# Edits to a minibinder against a TrmH family RNA methyltransferase

The target was a TrmH family RNA methyltransferase from Bacteria candidate phyla.

Target sequence: MKSAVLLPDIRSGWNVGSFFRTADSLGIDQIFLSGFTPKPPHKEISKTALDADIFVPWSYFNNSIECATLLKERGYSLVAMELTDDAISLEKFTFPKNACLVMGNEITGVSKEMLELCDSVVFIPMKGGKQSMNVSIAGSLGMWEMVKSVKI

Starting binder sequence: SREEAYRAAGISRELFMLFALQAGPVGADKYREDIISYLGLEDDPELARRFMRALREAAEELR

Here is the predicted structure of the unmutated complex.
Amino acid sequence: MKSAVLLPDIRSGWNVGSFFRTADSLGIDQIFLSGFTPKPPHKEISKTALDADIFVPWSYFNNSIECATLLKERGYSLVAMELTDDAISLEKFTFPKNACLVMGNEITGVSKEMLELCDSVVFIPMKGGKQSMNVSIAGSLGMWEMVKSVKI
Amino acid sequence: SREEAYRAAGISRELFMLFALQAGPVGADKYREDIISYLGLEDDPELARRFMRALREAAEELR
Repeated sequence: MKSAVLLPDIRSGWNVGSFFRTADSLGIDQIFLSGFTPKPPHKEISKTALDADIFVPWSYFNNSIECATLLKERGYSLVAMELTDDAISLEKFTFPKNACLVMGNEITGVSKEMLELCDSVVFIPMKGGKQSMNVSIAGSLGMWEMVKSVKI
Repeated sequence: SREEAYRAAGISRELFMLFALQAGPVGADKYREDIISYLGLEDDPELARRFMRALREAAEELR
């Protein structure tokens, strides 16, 4: 049973490093970086990853759609974090075995083309007035729920 | 206490520590609005302040 995260087109190395630190803490098996996402070694990544970018396995693909396609061929179920008409509340969603959480660009979210490849879409309900959440915090919640669903 | 703060906010110790882990490298205040809104604490500013104090302390321990 595998858990992974795909990070297409993340702008901030601070956010990427936070993903690494969370993944290390939760025991995520692999991070996939794609598009213009900064990759280790990177100054901003180092500041937030605190060595997690050394310990968590990761790969880089310059084309995000090709990456996602390969992951599906490897048996991953892709679960996008995005607010869409069909999205399921993260708290109500049960992650499948061999899940890969797909996060989106800080401003534009997960592209329509990427969403068409994803098997499921989840969102984080906000109890207060904010409409959106920082991608690294959202990713932490997504990873936590993914690991919770896989571990019994 | 720390436990009183996160229990009153309606989350487990594990989720609280996940937030603290995220906040450690950058400081808890960076994510204040996101976390407060996610938890719905805008309507209870005293609990919000207690929660953020507890989170700040936990984040410093994890730096």

All structures were computed, and every binding outcome is a prediction drawn from a modelled interface rather than a measurement.

(1) The binder edit S12N left predicted binding essentially unchanged. Serine and asparagine at this loop position both only grazed target W144, so the exchange probably had little to act on. The starting design remained the baseline.

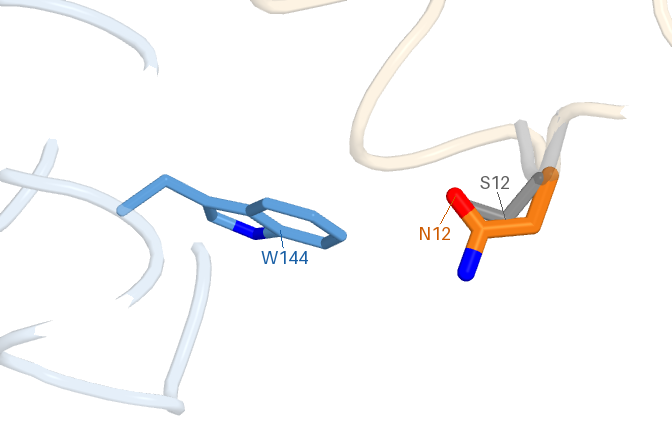
S12N near target W144, with the old side chain in gray, the new one in orange and the target in blue. In every panel, a dashed line is a polar contact in that particular model; the text follows the consensus of the predictions, so the two can differ.

(2) Q22L, G24A and S37D together were predicted to be harmless but no help, and were not kept. In binder helix 2, L22 packed against target S136 and I137 but lacked glutamine's hydrogen bonds to target T22 and S140. Position 24 made no lasting contact either way. In helix 3, D37 preserved serine's hydrogen bonds to the target's K127–K130 loop and added packing against target M126. Gains and losses may have cancelled.

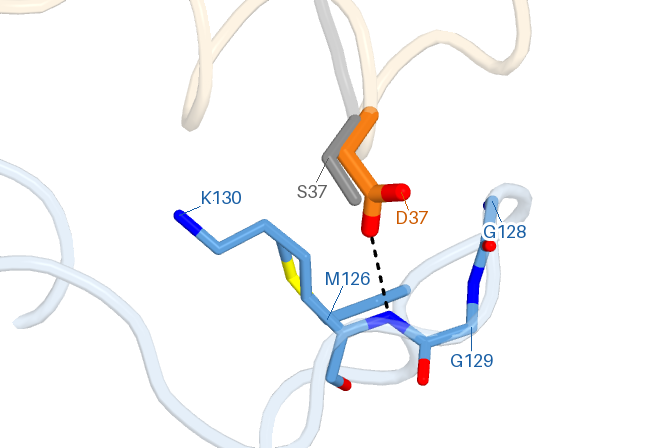
S37D with target M126, G128, G129 and K130.

(3) Q22S was predicted to improve binding and became the baseline. Serine gave up the hydrogen bond to target T22 but kept that to target S140, while its backbone bonded to target S18 and R21. Binder L18 and F19 gained packing against target L141 and I137, respectively. A shorter polar side chain plausibly let helix 2 settle against this hydrophobic surface.

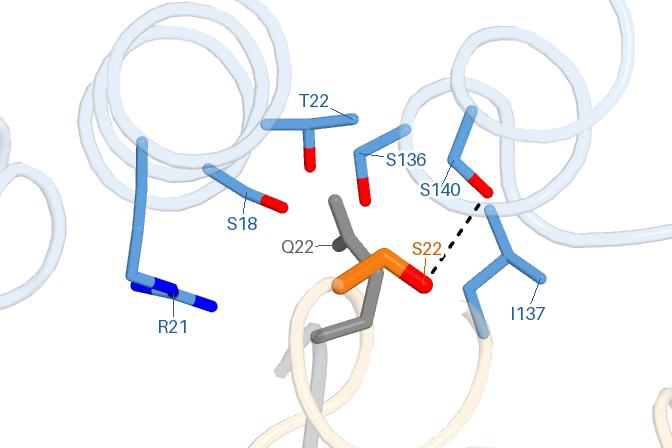
Q22S with target S18, R21, T22, S136, I137 and S140.

(4) With G27V, predicted binding was much weaker. The loop glycine had only brushed target W14; valine packed against target I137, and binder L21 lost its backbone hydrogen bond to target R21. These changes hardly explain so large a penalty. The loop may need a backbone conformation that is easy for glycine and strained for a β-branched residue.

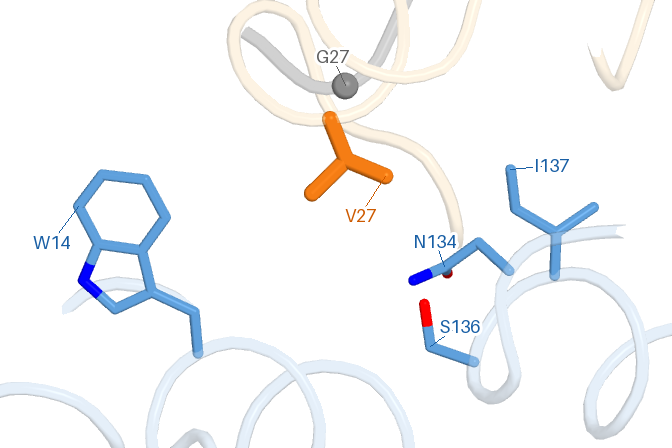
G27V with target W14, N134, S136 and I137.

(5) D34F gave a far poorer predicted binder, with no reliable placement on the target. In helix 3, aspartate had formed a salt bridge with target K130 and a hydrogen bond to the backbone of target N134. A phenyl ring can supply neither, and its bulk probably suited this polar site badly.

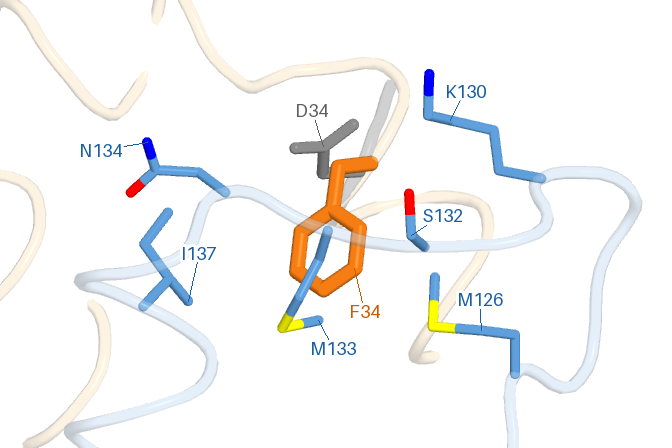
D34F laid onto the earlier design's pose, with target M126, K130, S132, M133, N134 and I137.

(6) S22Q, A23M and R49D were jointly predicted to impair binding. Glutamine recovered its hydrogen bond to target T22, but binder L18 and F19 lost the packing gained in variant 3. Neither binder M23 nor D49 engaged the target consistently. This fitted a preference for serine at position 22, although the edits were not separated.

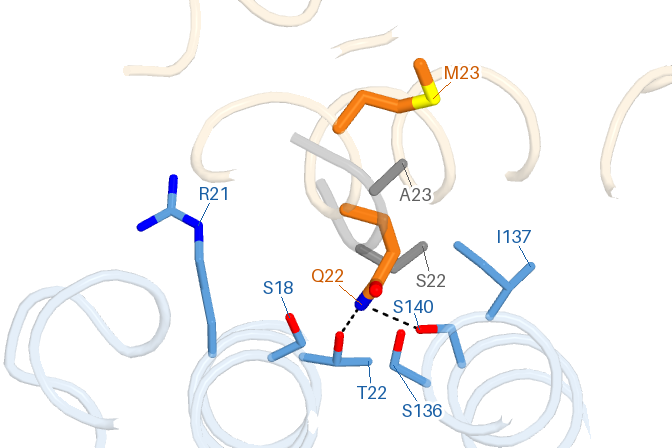
S22Q and A23M with target S18, R21, T22, S136, I137 and S140.

(7) P25A improved the modelled interface and was carried forward. In the baseline, this helix 2 proline had no stable target contact, whereas alanine packed against target S18 and T48. Binder V26 also gained contact with target I137. Alanine restores the backbone NH that proline lacks and favors helices, which may have helped seat this segment.

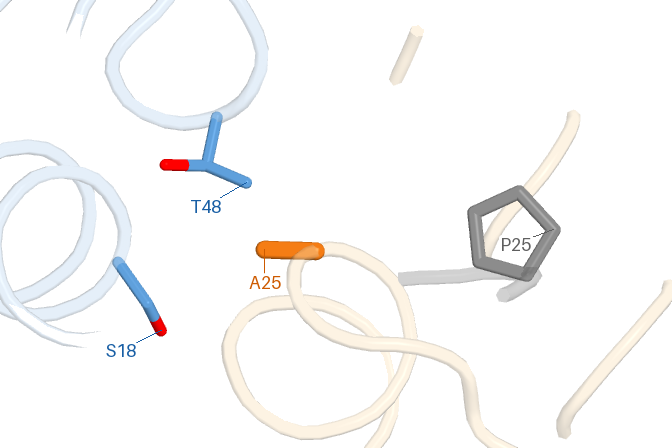
P25A with target S18 and T48, the old binder laid onto the new pose.

(8) S22F was predicted to be very harmful. Phenylalanine packed against target S18, S136 and I137 but forfeited the hydrogen bonds to target S18 and S140. Binder L18 lost contact with target S140, and binder F19 with target I137 and L141, suggesting that the ring wedged its neighbors away from the surface.

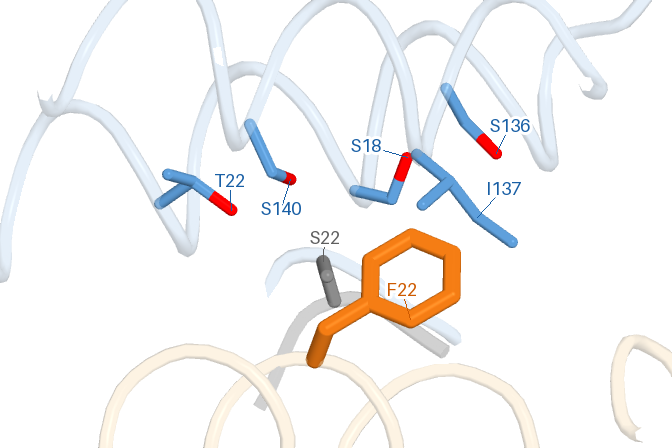
S22F with target S18, T22, S136, I137 and S140.

(9) The modelled interface deteriorated sharply with S37Y. Tyrosine retained the backbone-to-backbone hydrogen bonds with target K127 and G128, but not serine's bonds to the backbone of target G129 and K130. This target loop appeared to need a short side chain with its oxygen near the binder's main chain, as serine and aspartate both provide.

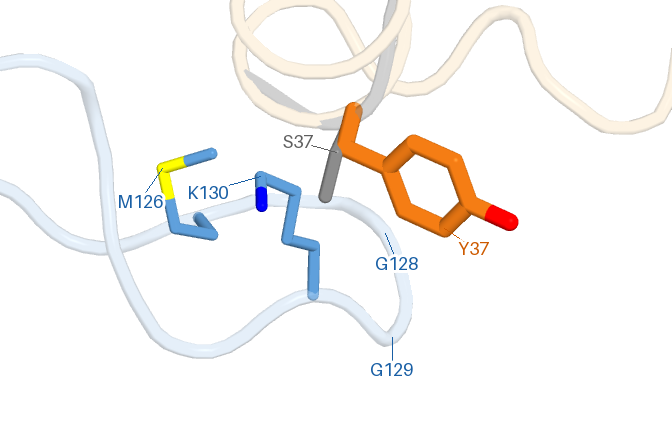
S37Y with target M126, G128, G129 and K130.

(10) R2Q, L15I and D34E produced a better predicted binder, and all three entered the baseline. Position 2, in helix 1, stayed out of the interface. In helix 2, I15 packed against target L141, which leucine had only skimmed. E34 kept the contact with target M133 and the bond to the backbone of target N134, but lost the salt bridge to target K130, against which binder E33 now packed. Binder F19 also reached target M133. No single edit could be credited.

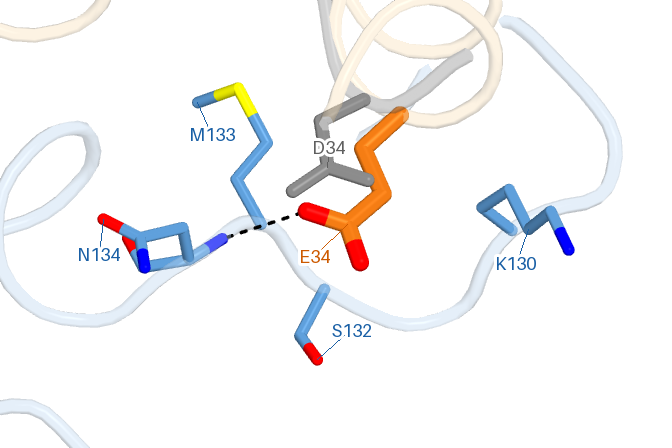
D34E with target K130, S132, M133 and N134.

(11) E33P made no appreciable difference to predicted binding and was not adopted. The helix 3 glutamate had packed against target K130 and formed a salt bridge with it, while proline made only marginal contact. That ion pair therefore seemed dispensable, perhaps because water competes well for such charges.

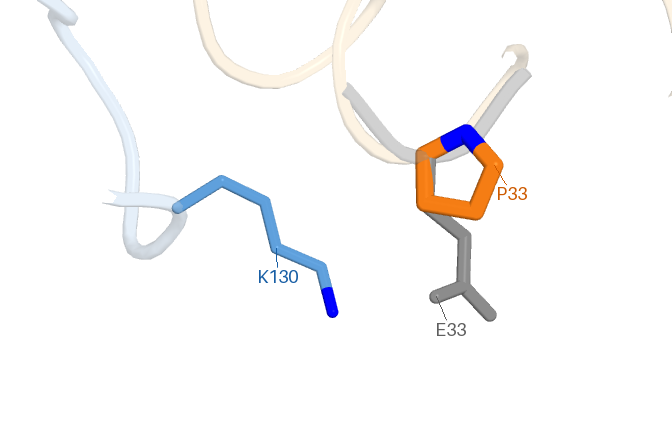
E33P with target K130.

(12) L18Q, S22T and V26H greatly weakened predicted binding, leaving no dependable model of the complex. Binder L18 had lain against target L26, S140 and W144, binder S22 had bonded to target S140, and binder V26 had touched target I137. Polar replacements for two hydrophobic residues could have been responsible, as could threonine's extra methyl group in a tight site.

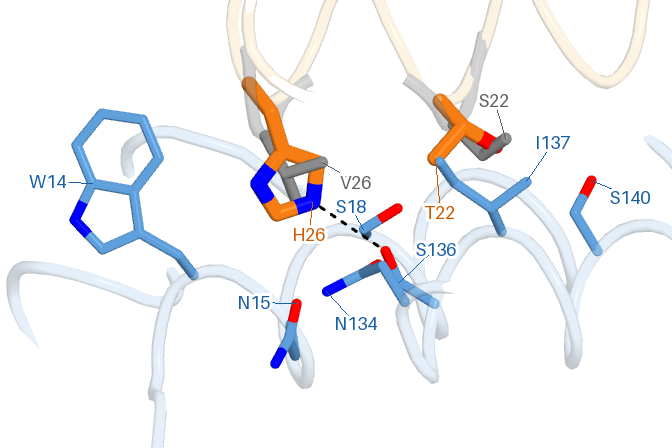
V26H and S22T with target W14, N15, S18, N134, S136, I137 and S140.

(13) E14Y, V26K and Y38D were predicted to impair binding severely, and the binder's position became uncertain. Binder Y38, in helix 3, had covered target I124, M126, M133 and L141, a hydrophobic patch ill suited to a short, charged aspartate. That was a plausible cause, but the other edits also replaced residues in contact with target W144 and I137.

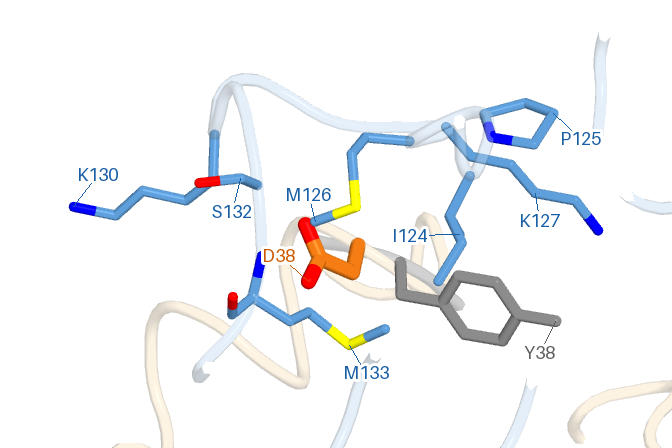
Y38D laid onto the earlier design's pose, with target I124, P125, M126, K127, K130, S132 and M133.

(14) E14M yielded a much poorer predicted binder. The helix 2 glutamate had rested against target W144; methionine instead met target E91, and the binder shifted. Binder F19 lost target M133, and binder A25 lost target S18 and T48. The cost probably reflected this wider displacement, though the contacts did not reveal its cause.

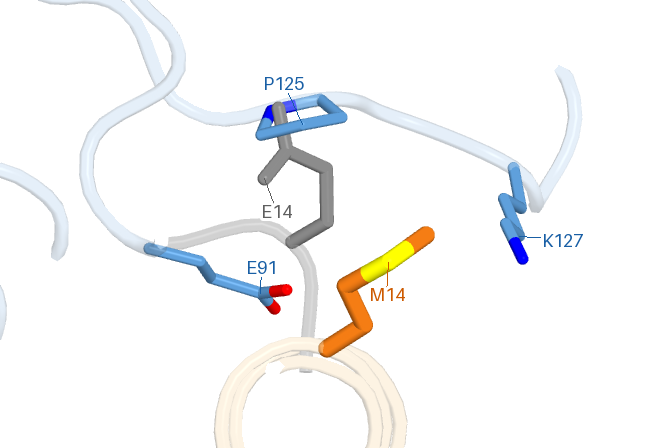
E14M with target E91, P125 and K127, the old binder laid onto the new pose.

(15) R49D alone was predicted to be harmless, and the baseline stood. Neither residue at this helix 4 position held a contact with the target, consistent with the tolerated charge reversal. The decline in variant 6 thus more likely arose from its other edits, although the baseline had since changed.

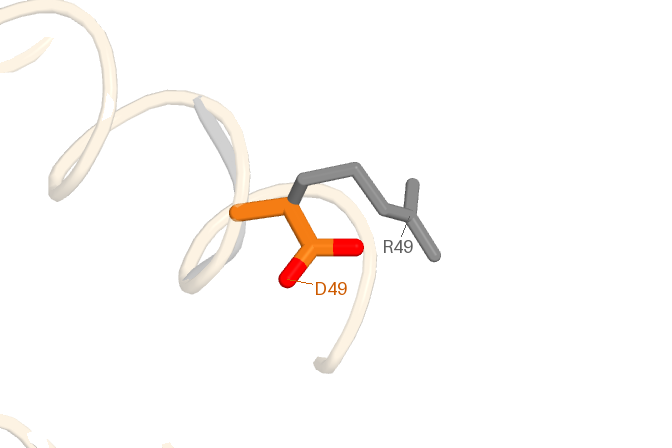
R49D, with no target residue close enough to be drawn.

(16) Predicted binding stayed about level with M17R, which was not retained. Although position 17 lay in helix 2 beside binder L18, neither methionine nor arginine touched the target persistently. The new charge could presumably remain in solvent.

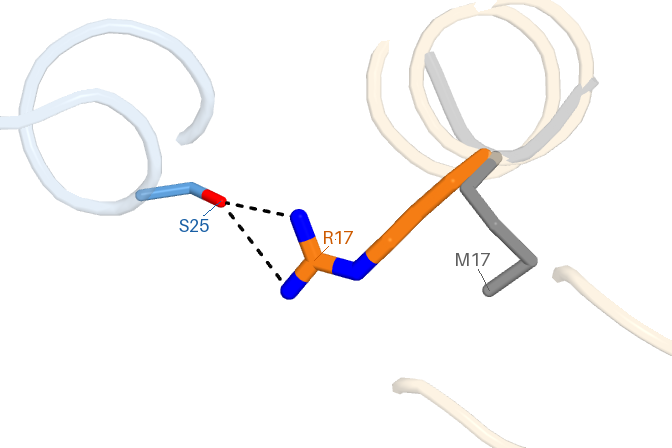
M17R near target S25.

(17) S22A made predicted binding far weaker, and no trustworthy bound arrangement emerged. Serine had packed against target I137 and hydrogen-bonded to target S140. Because alanine removes only the hydroxyl, small size alone appeared insufficient. Leucine had been tolerated without this bond in variant 2, perhaps through compensating packing, but alongside other edits and against the glutamine baseline.

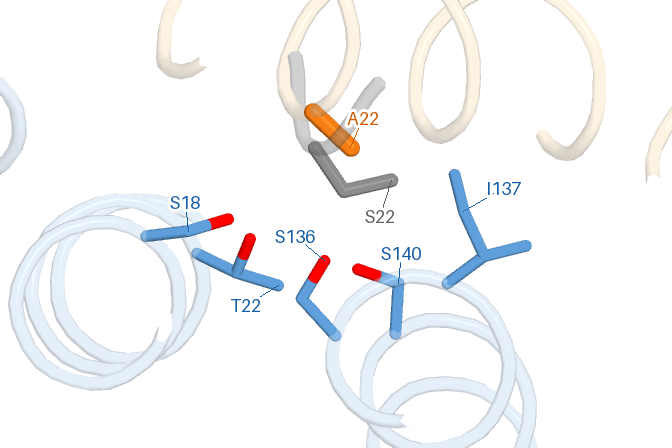
S22A with target S18, T22, S136, I137 and S140.

(18) With L18R, S22I and E42L, the modelled interface deteriorated greatly and the binder could not be placed with confidence. Arginine brought charge to a position that had packed against target L26 and W144, and isoleucine removed the hydroxyl that bonded to target S140. Leucine could not reproduce the loop glutamate's bond to the backbone of target G129. Any of these could have contributed.

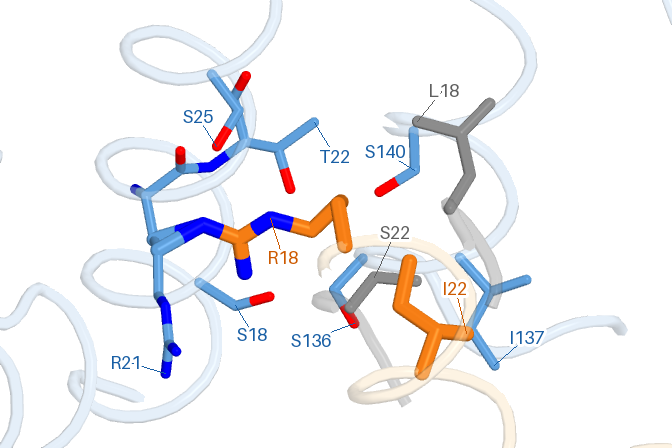
L18R and S22I with target S18, R21, T22, S25, S136, I137 and S140.

(19) S22F, E34D and S37D were together predicted to be highly harmful, giving no well-defined complex. The replaced residues had bonded to target S140, N134 and the K127–K130 loop, respectively. Aspartate had been accommodated at binder positions 34 and 37 before, whereas S22F alone had been very damaging in variant 8, making it the likeliest cause.

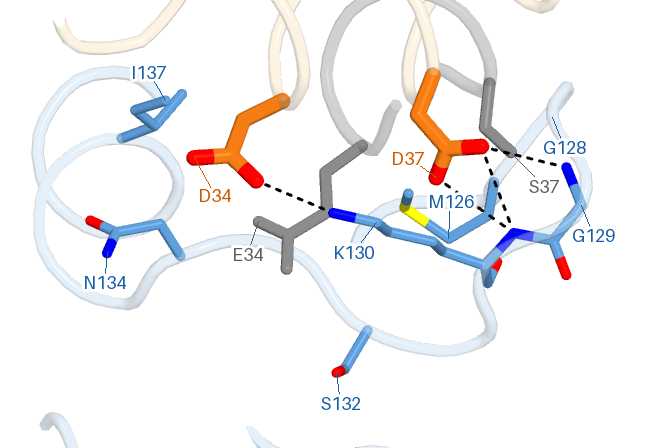
S37D and E34D with target M126, G128, G129, K130, S132, N134 and I137.

The best design overall was variant 10, a far better predicted binder than the start, with a confidently modelled interface. It carried R2Q, L15I, Q22S, P25A and D34E.

Final binder sequence: SQEEAYRAAGISREIFMLFALSAGAVGADKYREEIISYLGLEDDPELARRFMRALREAAEELR

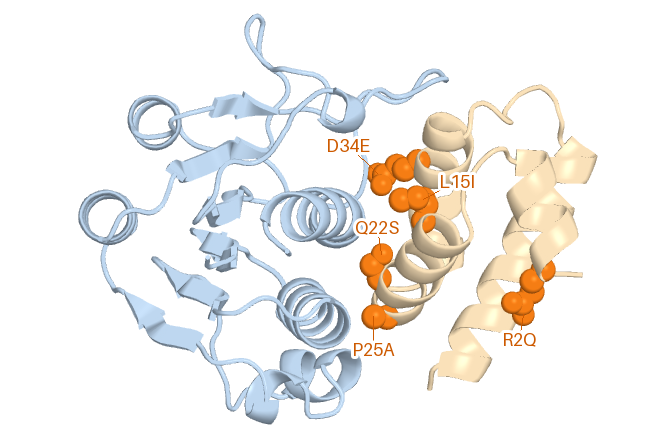
The final complex, with the target in pale blue, the binder in pale orange and side chains that differ from the start as orange spheres.

The predictions favored a binder that combined hydrophobic packing from helices 2 and 3 with closely fitted polar groups. Binder I15, L18, F19, A23, V26, Y31 and Y38 covered the target surface formed by L26, I124, M126, M133, I137, L141 and W144. Nonpolar or aromatic side chains appeared to suit these positions, although polar replacements at 18, 26 and 38 were tested only in combinations.

In helix 2, the predictions favored serine at 22, small yet able to bond to target S140, alanine over proline at 25, and glutamate over methionine at 14. Glycine was preferred to valine at loop position 27. In helix 3, they favored an acidic residue at 34 to reach the backbone of target N134, and a short hydrogen-bonding residue at 37 for the target's K127–K130 loop. They argued against aromatic rings at 22, 34 or 37 and against trimming S22 to alanine, whereas the substitutions tried at binder positions 12, 17, 33 and 49 mattered little.